# Reading an antibody interface on photosystem I subunit IV, change by change

The target is photosystem I reaction center subunit IV from Cyanophyceae, a small protein on the side of the photosystem where ferredoxin docks. The sequence used may be one domain of it.

Target sequence: MAIQRGAKVRVLRKESYWYRDVGTVAAVDTSGILYPVIVRFDKINYYNINTNNFREDELEVVEEPKPKAKASS

The binder is an antibody Fv, a heavy and a light variable domain, written here as H: and L:. Residues are numbered sequentially along each chain.

Starting design: VH: EVQLLESGPELVRLGASVKVSCKASGYTFTMHYMYWVKQSHGKSLEWIGYILPFDGQTSYNQKFKGKATLTVDKSSSTAFMHLNSLTSEDSAVYYCARATQGEGGYVYFDYWGQGTSVTVSS VL: DIVMTQAAPSVPVTPGESVSISCRSSKSLVDSYGYSALYWFLQRPGQSPQLLIYRVSSRASGVPDRFSGSGSGTAFTLRISKVEAEDVGVYYCMQVLDGQYTFGGGTKLDVK

Here is the predicted structure of the unmutated complex.
Amino acid sequence: MAIQRGAKVRVLRKESYWYRDVGTVAAVDTSGILYPVIVRFDKINYYNINTNNFREDELEVVEEPKPKAKASS
Amino acid sequence: EVQLLESGPELVRLGASVKVSCKASGYTFTMHYMYWVKQSHGKSLEWIGYILPFDGQTSYNQKFKGKATLTVDKSSSTAFMHLNSLTSEDSAVYYCARATQGEGGYVYFDYWGQGTSVTVSS
Amino acid sequence: DIVMTQAAPSVPVTPGESVSISCRSSKSLVDSYGYSALYWFLQRPGQSPQLLIYRVSSRASGVPDRFSGSGSGTAFTLRISKVEAEDVGVYYCMQVLDGQYTFGGGTKLDVK
């Protein structure tokens, strides 16, 4: 199952600062790099940053991306 | 191959502003933080701040708040550092450096620009 | 603020010898996970800095085995075994703790 931008994901990487925290997928790179999925978190780490890059198998989708908000009815 | 190519030397007057560029190639520009570092002649290095090109998120060393402003142009894969109200203390070589995150969320600085010399004269 | 001190401003060495470069912090660099974000960089004459070591002892990609890092708490060492002429330059340590980035003053390796 392909992880999409905007999805809520739980971190399964045990050594991560954000292990088992839920973040939001900010970007998915398709160029073949080792860690293509950028996830953004509410917490900042000791480096004063709040993102990290992951493989898809290090993430569990807990909520699919929300549809774009309606502009009108 | 990853390259960071900075703009050429700048000779600028006291009180003026300067904008240094750092053009990235060989990697996905939006996926990595870009850090900026100052090296004054005969002195050690100082971190200025960083920018994440994806959304423009920045953080600054408190010493450089109000002095430096970091921006990016995603379409040209270029990071910029703007220095305002220049004084002689701003004369230095300025580096951009790509920061890559490891599995534990730690950061390492694997590629550096060649440096931009800024000289502030009266 | 954390102060990073490299007590030796320069160290002479003959090719083939081993050398150690020291770096001390004014405060323990151990984070709440037991790790220290301690880096070593080499700046060769006329060049930009090059990453050698991160996380105290992990070598960056392409860095030869003759470079090794060690230490903990407030005291850290870069060891260079079998020094080569190309190792000439200034070695800087750097720390990150609580979002603060601080470099040491540098140690010049003067290769004869």
């Amino acid at each position: 199952m392909a992880i999409q931008r905007g999805a809520k994901v739980r971190v399964l990487r045990k050594e991560s600062y954000w292990y088992r925290d839920v973040g939001t997928v900010a970007a998915v790179d398709t160029s073949g790099i080792l860690y293509p999925v950028i996830v953004r978190f509410d917490k900042i780490n000791y480096y004063n940053i709040n993102t990290n890059n992951f493989r898809e198998d290090e993430l569990e989708v807990v909520e699919e991306p929300k549809p774009k908000a309606k502009a009108s009815s | 191959e990853v390259q960071l190519l900075e703009s050429g030397p700048e000779l600028v007057r006291l009180g003026a502003s300067v904008k240094v560029s750092c053009k990235a190639s060989g990697y996905t520009f939006t996926m990595h933080y870009m850090y900026w570092v100052k090296q004054s002649h005969g002195k050690s290095l100082e971190w200025i701040g960083y920018i994440l090109p994806f959304d423009g998120q920045t953080s600054y060393n408190q010493k450089f708040k109000g002095k430096a402003t970091l921006t990016v142009d995603k379409s040209s894969s270029t990071a910029f550092m703007h220095l305002n109200s220049l004084t002689s203390e701003d004369s230095a070589v300025y580096y951009c450096a790509r920061a890559t995150q490891g599995e534990g969320g730690y950061v390492y600085f694997d590629y550096w620009g060649q440096g931009t010399s800024v000289t502030v004269s009266s | 603020d954390i102060v990073m001190t490299q007590a030796a401003p320069s160290v002479p060495v003959t090719p083939g010898e081993s050398v150690s470069i020291s770096c001390r912090s004014s405060k323990s660099l151990v984070d709440s996970y037991g790790y220290s974000a301690l880096y070593w960089f080499l700046q060769r004459p006329g060049q930009s800095p090059q990453l050698l070591i991160y996380r105290v002892s992990s070598r960056a990609s392409g860095v030869p085995d003759r470079f090794s890092g060690s230490g903990s708490g407030t005291a850290f060492t870069l060891r260079i075994s079998k020094v080569e002429a190309e190792d000439v330059g200034v070695y800087y340590c750097m720390q990150v703790l609580d979002g603060q980035y601080t470099f040491g003053g540098g140690t010049k390796l003067d290769v004869k």

The modelled site has three parts. At its center is a loop rich in tyrosine and asparagine, from Asn45 to Asn50, with Tyr46 and Tyr47 facing the light chain and the end of the heavy chain's third loop. To one side lies a strand surface with Ala27, Ile38 and the positively charged Arg40, covered by the second heavy loop. To the other side are Arg13, Glu15 and Tyr17, near the tip of the third heavy loop.

Nothing here was measured: the structures are computed, and the effect of each change is inferred from how a structure prediction model scores the interface. Each variant is compared with the parent, the best design so far.

## H:Asp55 to tyrosine

The first variant puts tyrosine in place of H:Asp55, in the second heavy loop, and is inferior to the parent by the score. In the parent, H:Asp55 forms a salt bridge with the target's Arg40. The model finds no dependable placement for the tyrosine. A likely reason is that tyrosine has no negative charge to offer the arginine. The parent stays as it was.

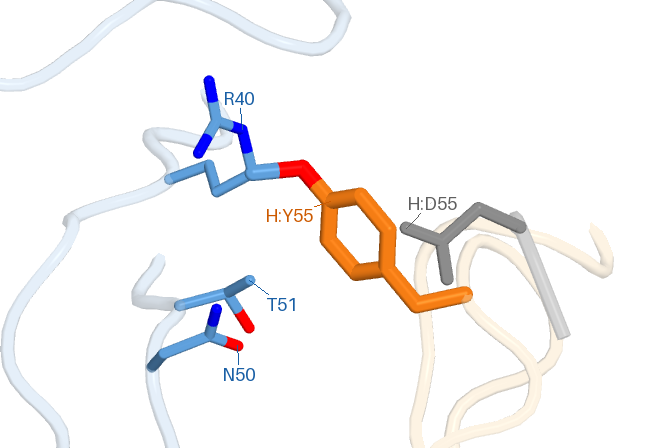
Tyrosine (orange) in place of H:Asp55 (gray), with the target's Arg40, Asn50 and Thr51 in blue. Throughout, dashed lines are the polar contacts of just the one model drawn; the description keeps to bonds found in a majority of the models.

## H:Gly105 to leucine

Leucine in place of H:Gly105, in the third heavy loop, gives a variant that is less likely to bind, by the model. The glycine's backbone hydrogen-bonds to the target's Asn45, and the variant has no reliably predicted pose in which to look for that bond. Leucine adds a bulky side chain where there was none, which may disturb a close backbone contact. The parent is kept.

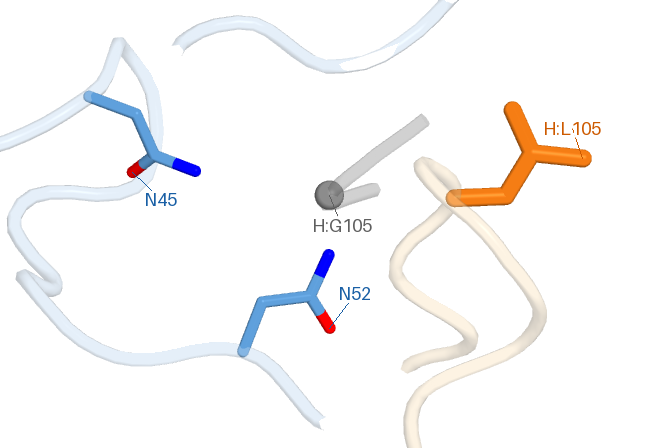
Leucine in place of H:Gly105, laid onto the earlier design's pose, near the target's Asn45 and Asn52.

## L:Val96 to tryptophan

With tryptophan in place of L:Val96, in the third light loop, the variant is inferior by the score. The valine packs against the target's Tyr47. Tryptophan could in principle stack on that ring, but the model does not settle on a pose that shows it doing so. The simplest inference is size: tryptophan is far larger than valine, and the space beside Tyr47 may not take it. The design goes on with valine.

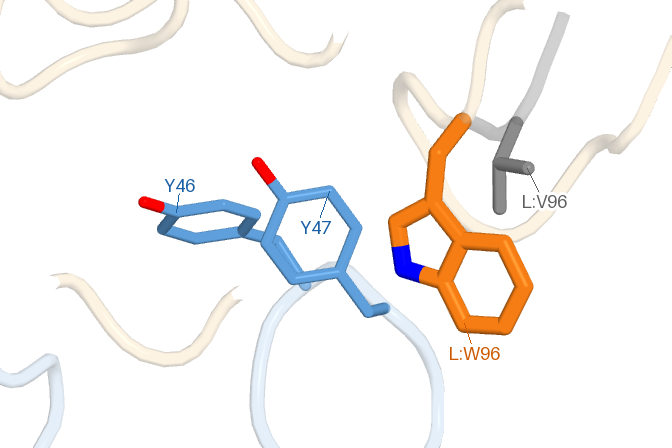
Tryptophan in place of L:Val96, beside the target's Tyr46 and Tyr47.

## H:Leu52 to phenylalanine

Phenylalanine in place of H:Leu52, in the second heavy loop, leaves the variant about level with the parent by the score. The leucine makes only slight contact with the target's Arg40 and Thr51, whereas the phenylalanine packs against Ile38 and Thr51. Elsewhere, L:Tyr39 gains packing on Tyr47, while H:Tyr106 loses its own packing there and H:Glu103 loses its backbone hydrogen bond to Arg13. Gains and losses may roughly cancel. A tie does not displace the parent, so leucine stays.

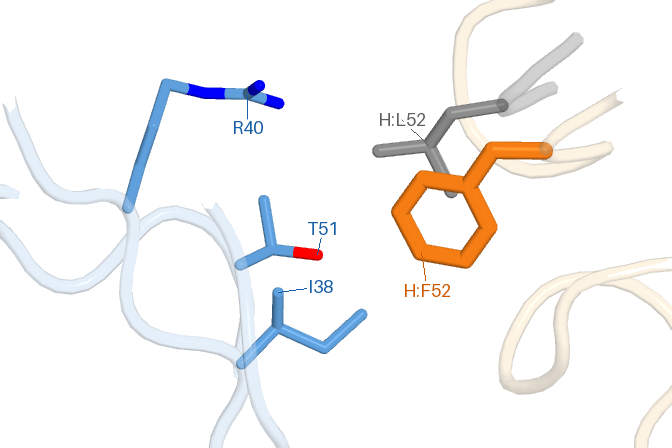
Phenylalanine in place of H:Leu52, near the target's Ile38, Arg40 and Thr51.

## H:Phe54 to leucine

Leucine in place of H:Phe54, also in the second heavy loop, makes no clear difference to the predicted chance of binding. The phenylalanine packs on the target's Ala26 and Ala27; the leucine covers both and reaches Ile38 as well. In the same model, L:Asp98 loses a backbone-to-backbone hydrogen bond with Tyr46. Both side chains are nonpolar, which probably suits the alanines equally well. Phenylalanine remains.

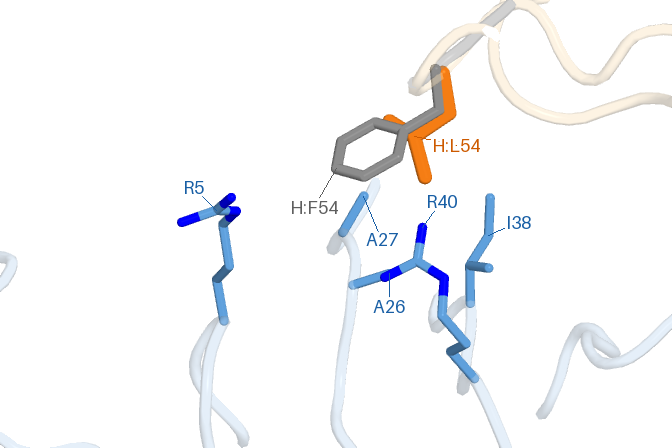
Leucine in place of H:Phe54, with the target's Arg5, Ala26, Ala27, Ile38 and Arg40.

## H:Asp55 to glutamate

This variant returns to H:Asp55 and places glutamate there. It is inferior to the parent by the score. The negative charge is kept, yet the model gives no trustworthy pose in which the salt bridge to Arg40 can be seen. Charge alone therefore seems not to be enough. Glutamate is longer than aspartate, and the extra length may not fit here. Aspartate stays.

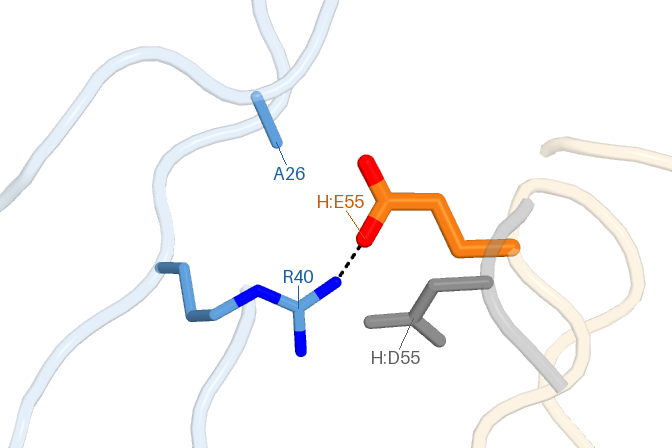
Glutamate in place of H:Asp55, near the target's Ala26 and Arg40.

## H:Phe54 to tyrosine

Tyrosine in place of H:Phe54 keeps the aromatic ring and adds a hydroxyl group. By the model, the variant is less likely to bind than the parent, and its pose is uncertain. The parent's phenylalanine rests on Ala26 and Ala27, which offer a nonpolar surface, so the added polar group is a plausible cause. The parent carries on with phenylalanine.

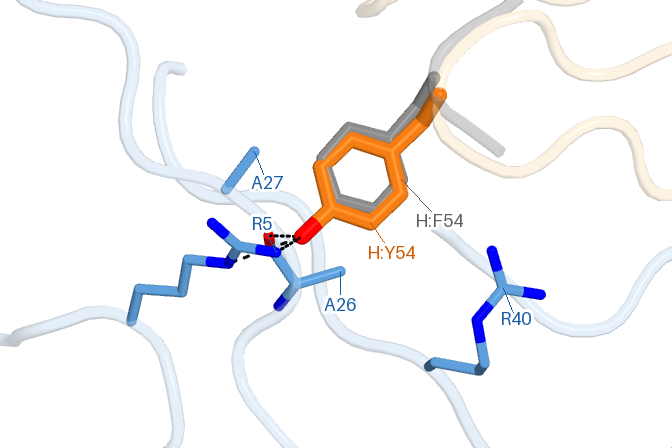
Tyrosine in place of H:Phe54, with the target's Arg5, Ala26, Ala27 and Arg40.

## H:Glu103 to tryptophan

Tryptophan in place of H:Glu103, in the third heavy loop, scores about the same as the parent. The glutamate has mixed contacts: it packs on the target's Arg13 and Tyr35, hydrogen-bonds to both, and sits close to Glu15, which carries the same negative charge. The tryptophan packs on Glu15 alone, and H:Thr28 loses its contacts with Asp29. Removing the clash of charges may offset the lost bonds. The parent keeps glutamate.

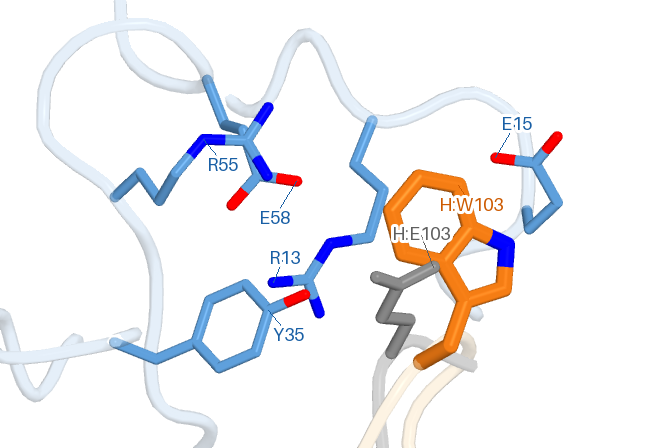
Tryptophan in place of H:Glu103, near the target's Arg13, Glu15, Tyr35, Arg55 and Glu58.

## H:Tyr33 to alanine

Alanine in place of H:Tyr33, in the first heavy loop, produces a variant that is inferior by the score. The tyrosine packs on the target's Ile49 and hydrogen-bonds to Thr51. Alanine has neither the ring nor the hydroxyl to do these two jobs, which is probably why the predicted pose becomes unreliable. Tyrosine is retained.

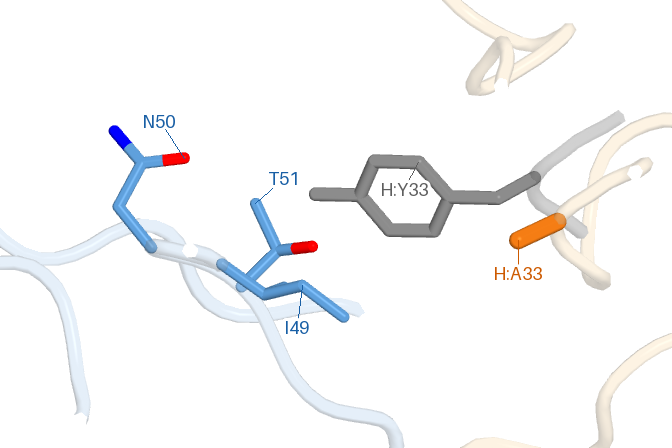
Alanine in place of H:Tyr33, near the target's Ile49, Asn50 and Thr51.

## H:Gly102 to isoleucine

Isoleucine in place of H:Gly102, in the third heavy loop, is less likely to bind than the parent, by the model. The glycine makes only slight contact with the target's Arg13 and Asn52, so little direct contact is at stake. Isoleucine is bulky and stiffens the backbone, and the loop may need glycine's freedom to hold its shape. The variant's pose is too uncertain to test this. Glycine stays.

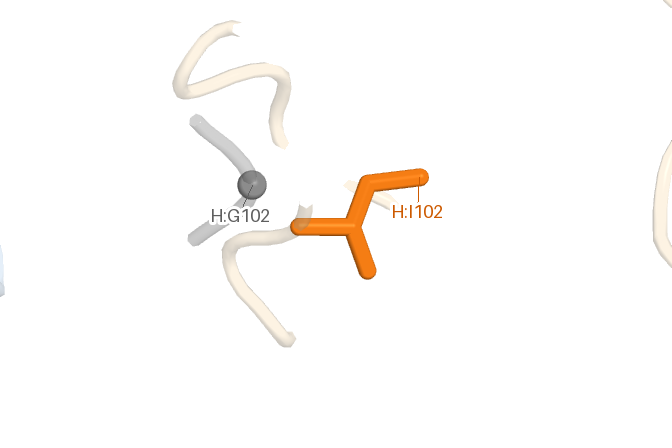
Isoleucine in place of H:Gly102, with no target residue close enough to be drawn.

## L:Tyr101 to leucine

Leucine in place of L:Tyr101, in the third light loop, is inferior to the parent by the score. The tyrosine's side chain hydrogen-bonds to the backbone of the target's Tyr47. Leucine is nonpolar and cannot form that bond, a reasonable explanation for the loss of a well-defined pose. The parent is unchanged.

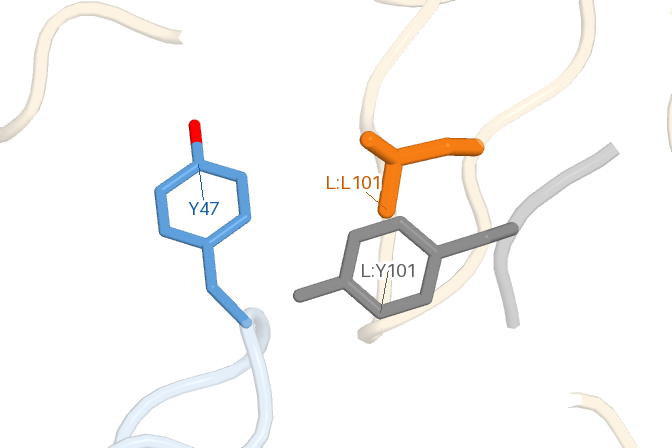
Leucine in place of L:Tyr101, beside the target's Tyr47.

## H:Gly104 to serine

Serine in place of H:Gly104, in the third heavy loop, is superior by the score and becomes the new parent. The glycine only grazes the target's Glu15, Ser16 and Tyr17. The serine packs on Glu15, and its backbone pairs with that of Tyr17 through a hydrogen bond. These contacts may outweigh the ones lost elsewhere: those of H:Thr28 with Asp29, and the backbone bond between L:Asp98 and Tyr46.

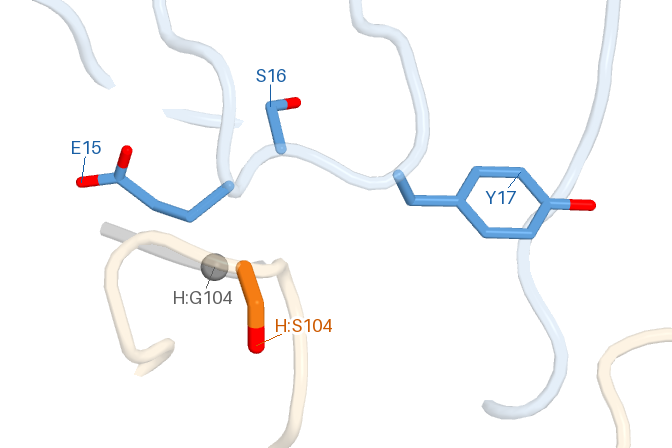
Serine in place of H:Gly104, near the target's Glu15, Ser16 and Tyr17.

## L:Leu97 to tyrosine

Tyrosine in place of L:Leu97, in the third light loop, is more likely to bind than the parent, by the model, and is carried forward. The contacts do not explain this well. The leucine has no steady contact with the target, the tyrosine has only a light one with Tyr46, and H:Ser104 loses its packing on Glu15.

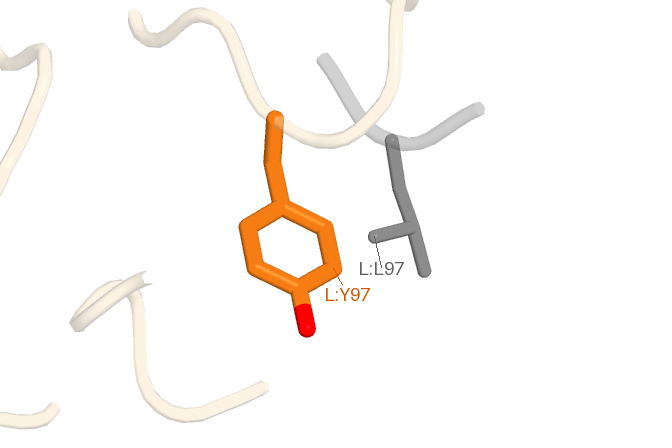
Tyrosine in place of L:Leu97, with no target residue close enough to be drawn.

## H:Glu103 to lysine

Lysine in place of H:Glu103 reverses the charge at this position. The variant is superior by the score and becomes the parent. In the preceding design, the glutamate sits close to two like charges, Glu15 and Glu58. The lysine instead forms a salt bridge with Glu15 and keeps the backbone hydrogen bond to Arg13, though it now lies near the positive Arg55. Swapping repulsion for attraction at Glu15 is the likely benefit.

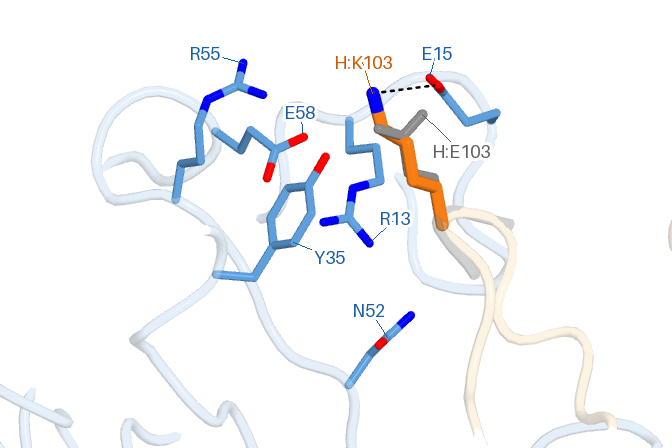
Lysine in place of H:Glu103, near the target's Arg13, Glu15, Tyr35, Asn52, Arg55 and Glu58.

## H:Phe54 to valine

Valine in place of H:Phe54 is more likely to bind than the parent, by the model, and is kept. Its contacts are fewer: the phenylalanine packs on Ala26, Ala27 and Ile38, the valine on Ala27 alone. Contact count therefore does not account for the result. A smaller nonpolar side chain may simply sit more comfortably against alanine.

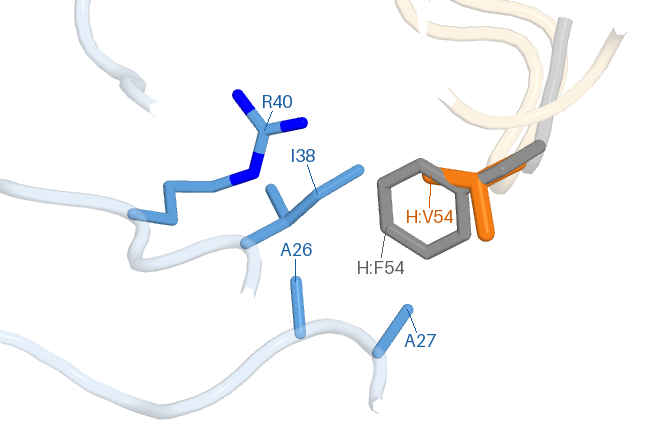
Valine in place of H:Phe54, with the target's Ala26, Ala27, Ile38 and Arg40.

## The final design

The last parent is the best design overall, and is far superior to the starting design by the score. It carries serine at H:104, tyrosine at L:97, lysine at H:103 and valine at H:54.

Final design: VH: EVQLLESGPELVRLGASVKVSCKASGYTFTMHYMYWVKQSHGKSLEWIGYILPVDGQTSYNQKFKGKATLTVDKSSSTAFMHLNSLTSEDSAVYYCARATQGKSGYVYFDYWGQGTSVTVSS VL: DIVMTQAAPSVPVTPGESVSISCRSSKSLVDSYGYSALYWFLQRPGQSPQLLIYRVSSRASGVPDRFSGSGSGTAFTLRISKVEAEDVGVYYCMQVYDGQYTFGGGTKLDVK

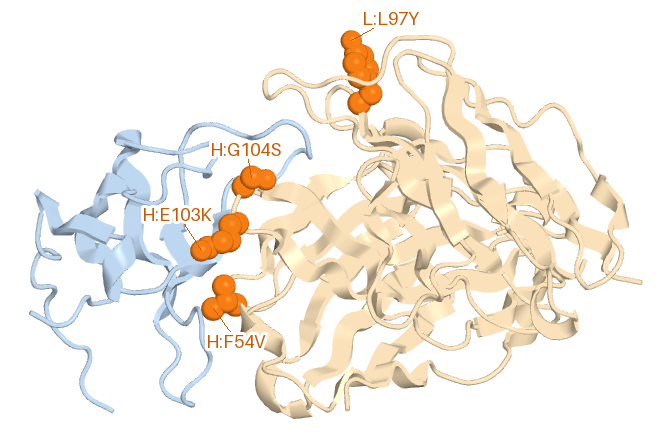
The whole final complex, target in pale blue and binder in pale orange, with the side chains that differ from the start as orange spheres.

## What this target wants from a binder

The predictions favor aspartate at H:55, facing Arg40: both a neutral replacement and a longer acid score worse. Next to it, H:54 favors a nonpolar side chain. Valine does best, leucine matches phenylalanine, and tyrosine, with its hydroxyl, does worse.

Around the central loop, tyrosines at H:33 and L:101 appear to carry real weight through Ile49, Thr51 and the backbone of Tyr47. At L:96, compact valine is favored over tryptophan. Tyrosine at L:97 helps by the score, and in the final model it packs on Tyr46, but the reason remains open.

In the third heavy loop, bulky nonpolar side chains are best avoided at H:102 and H:105, while H:104 accepts a small serine. Near Glu15, lysine at H:103 is favored over glutamate, with tryptophan no better than glutamate in an earlier parent. The final model still packs this lysine on Glu15 but no longer shows the salt bridge, so the charge explanation stays tentative.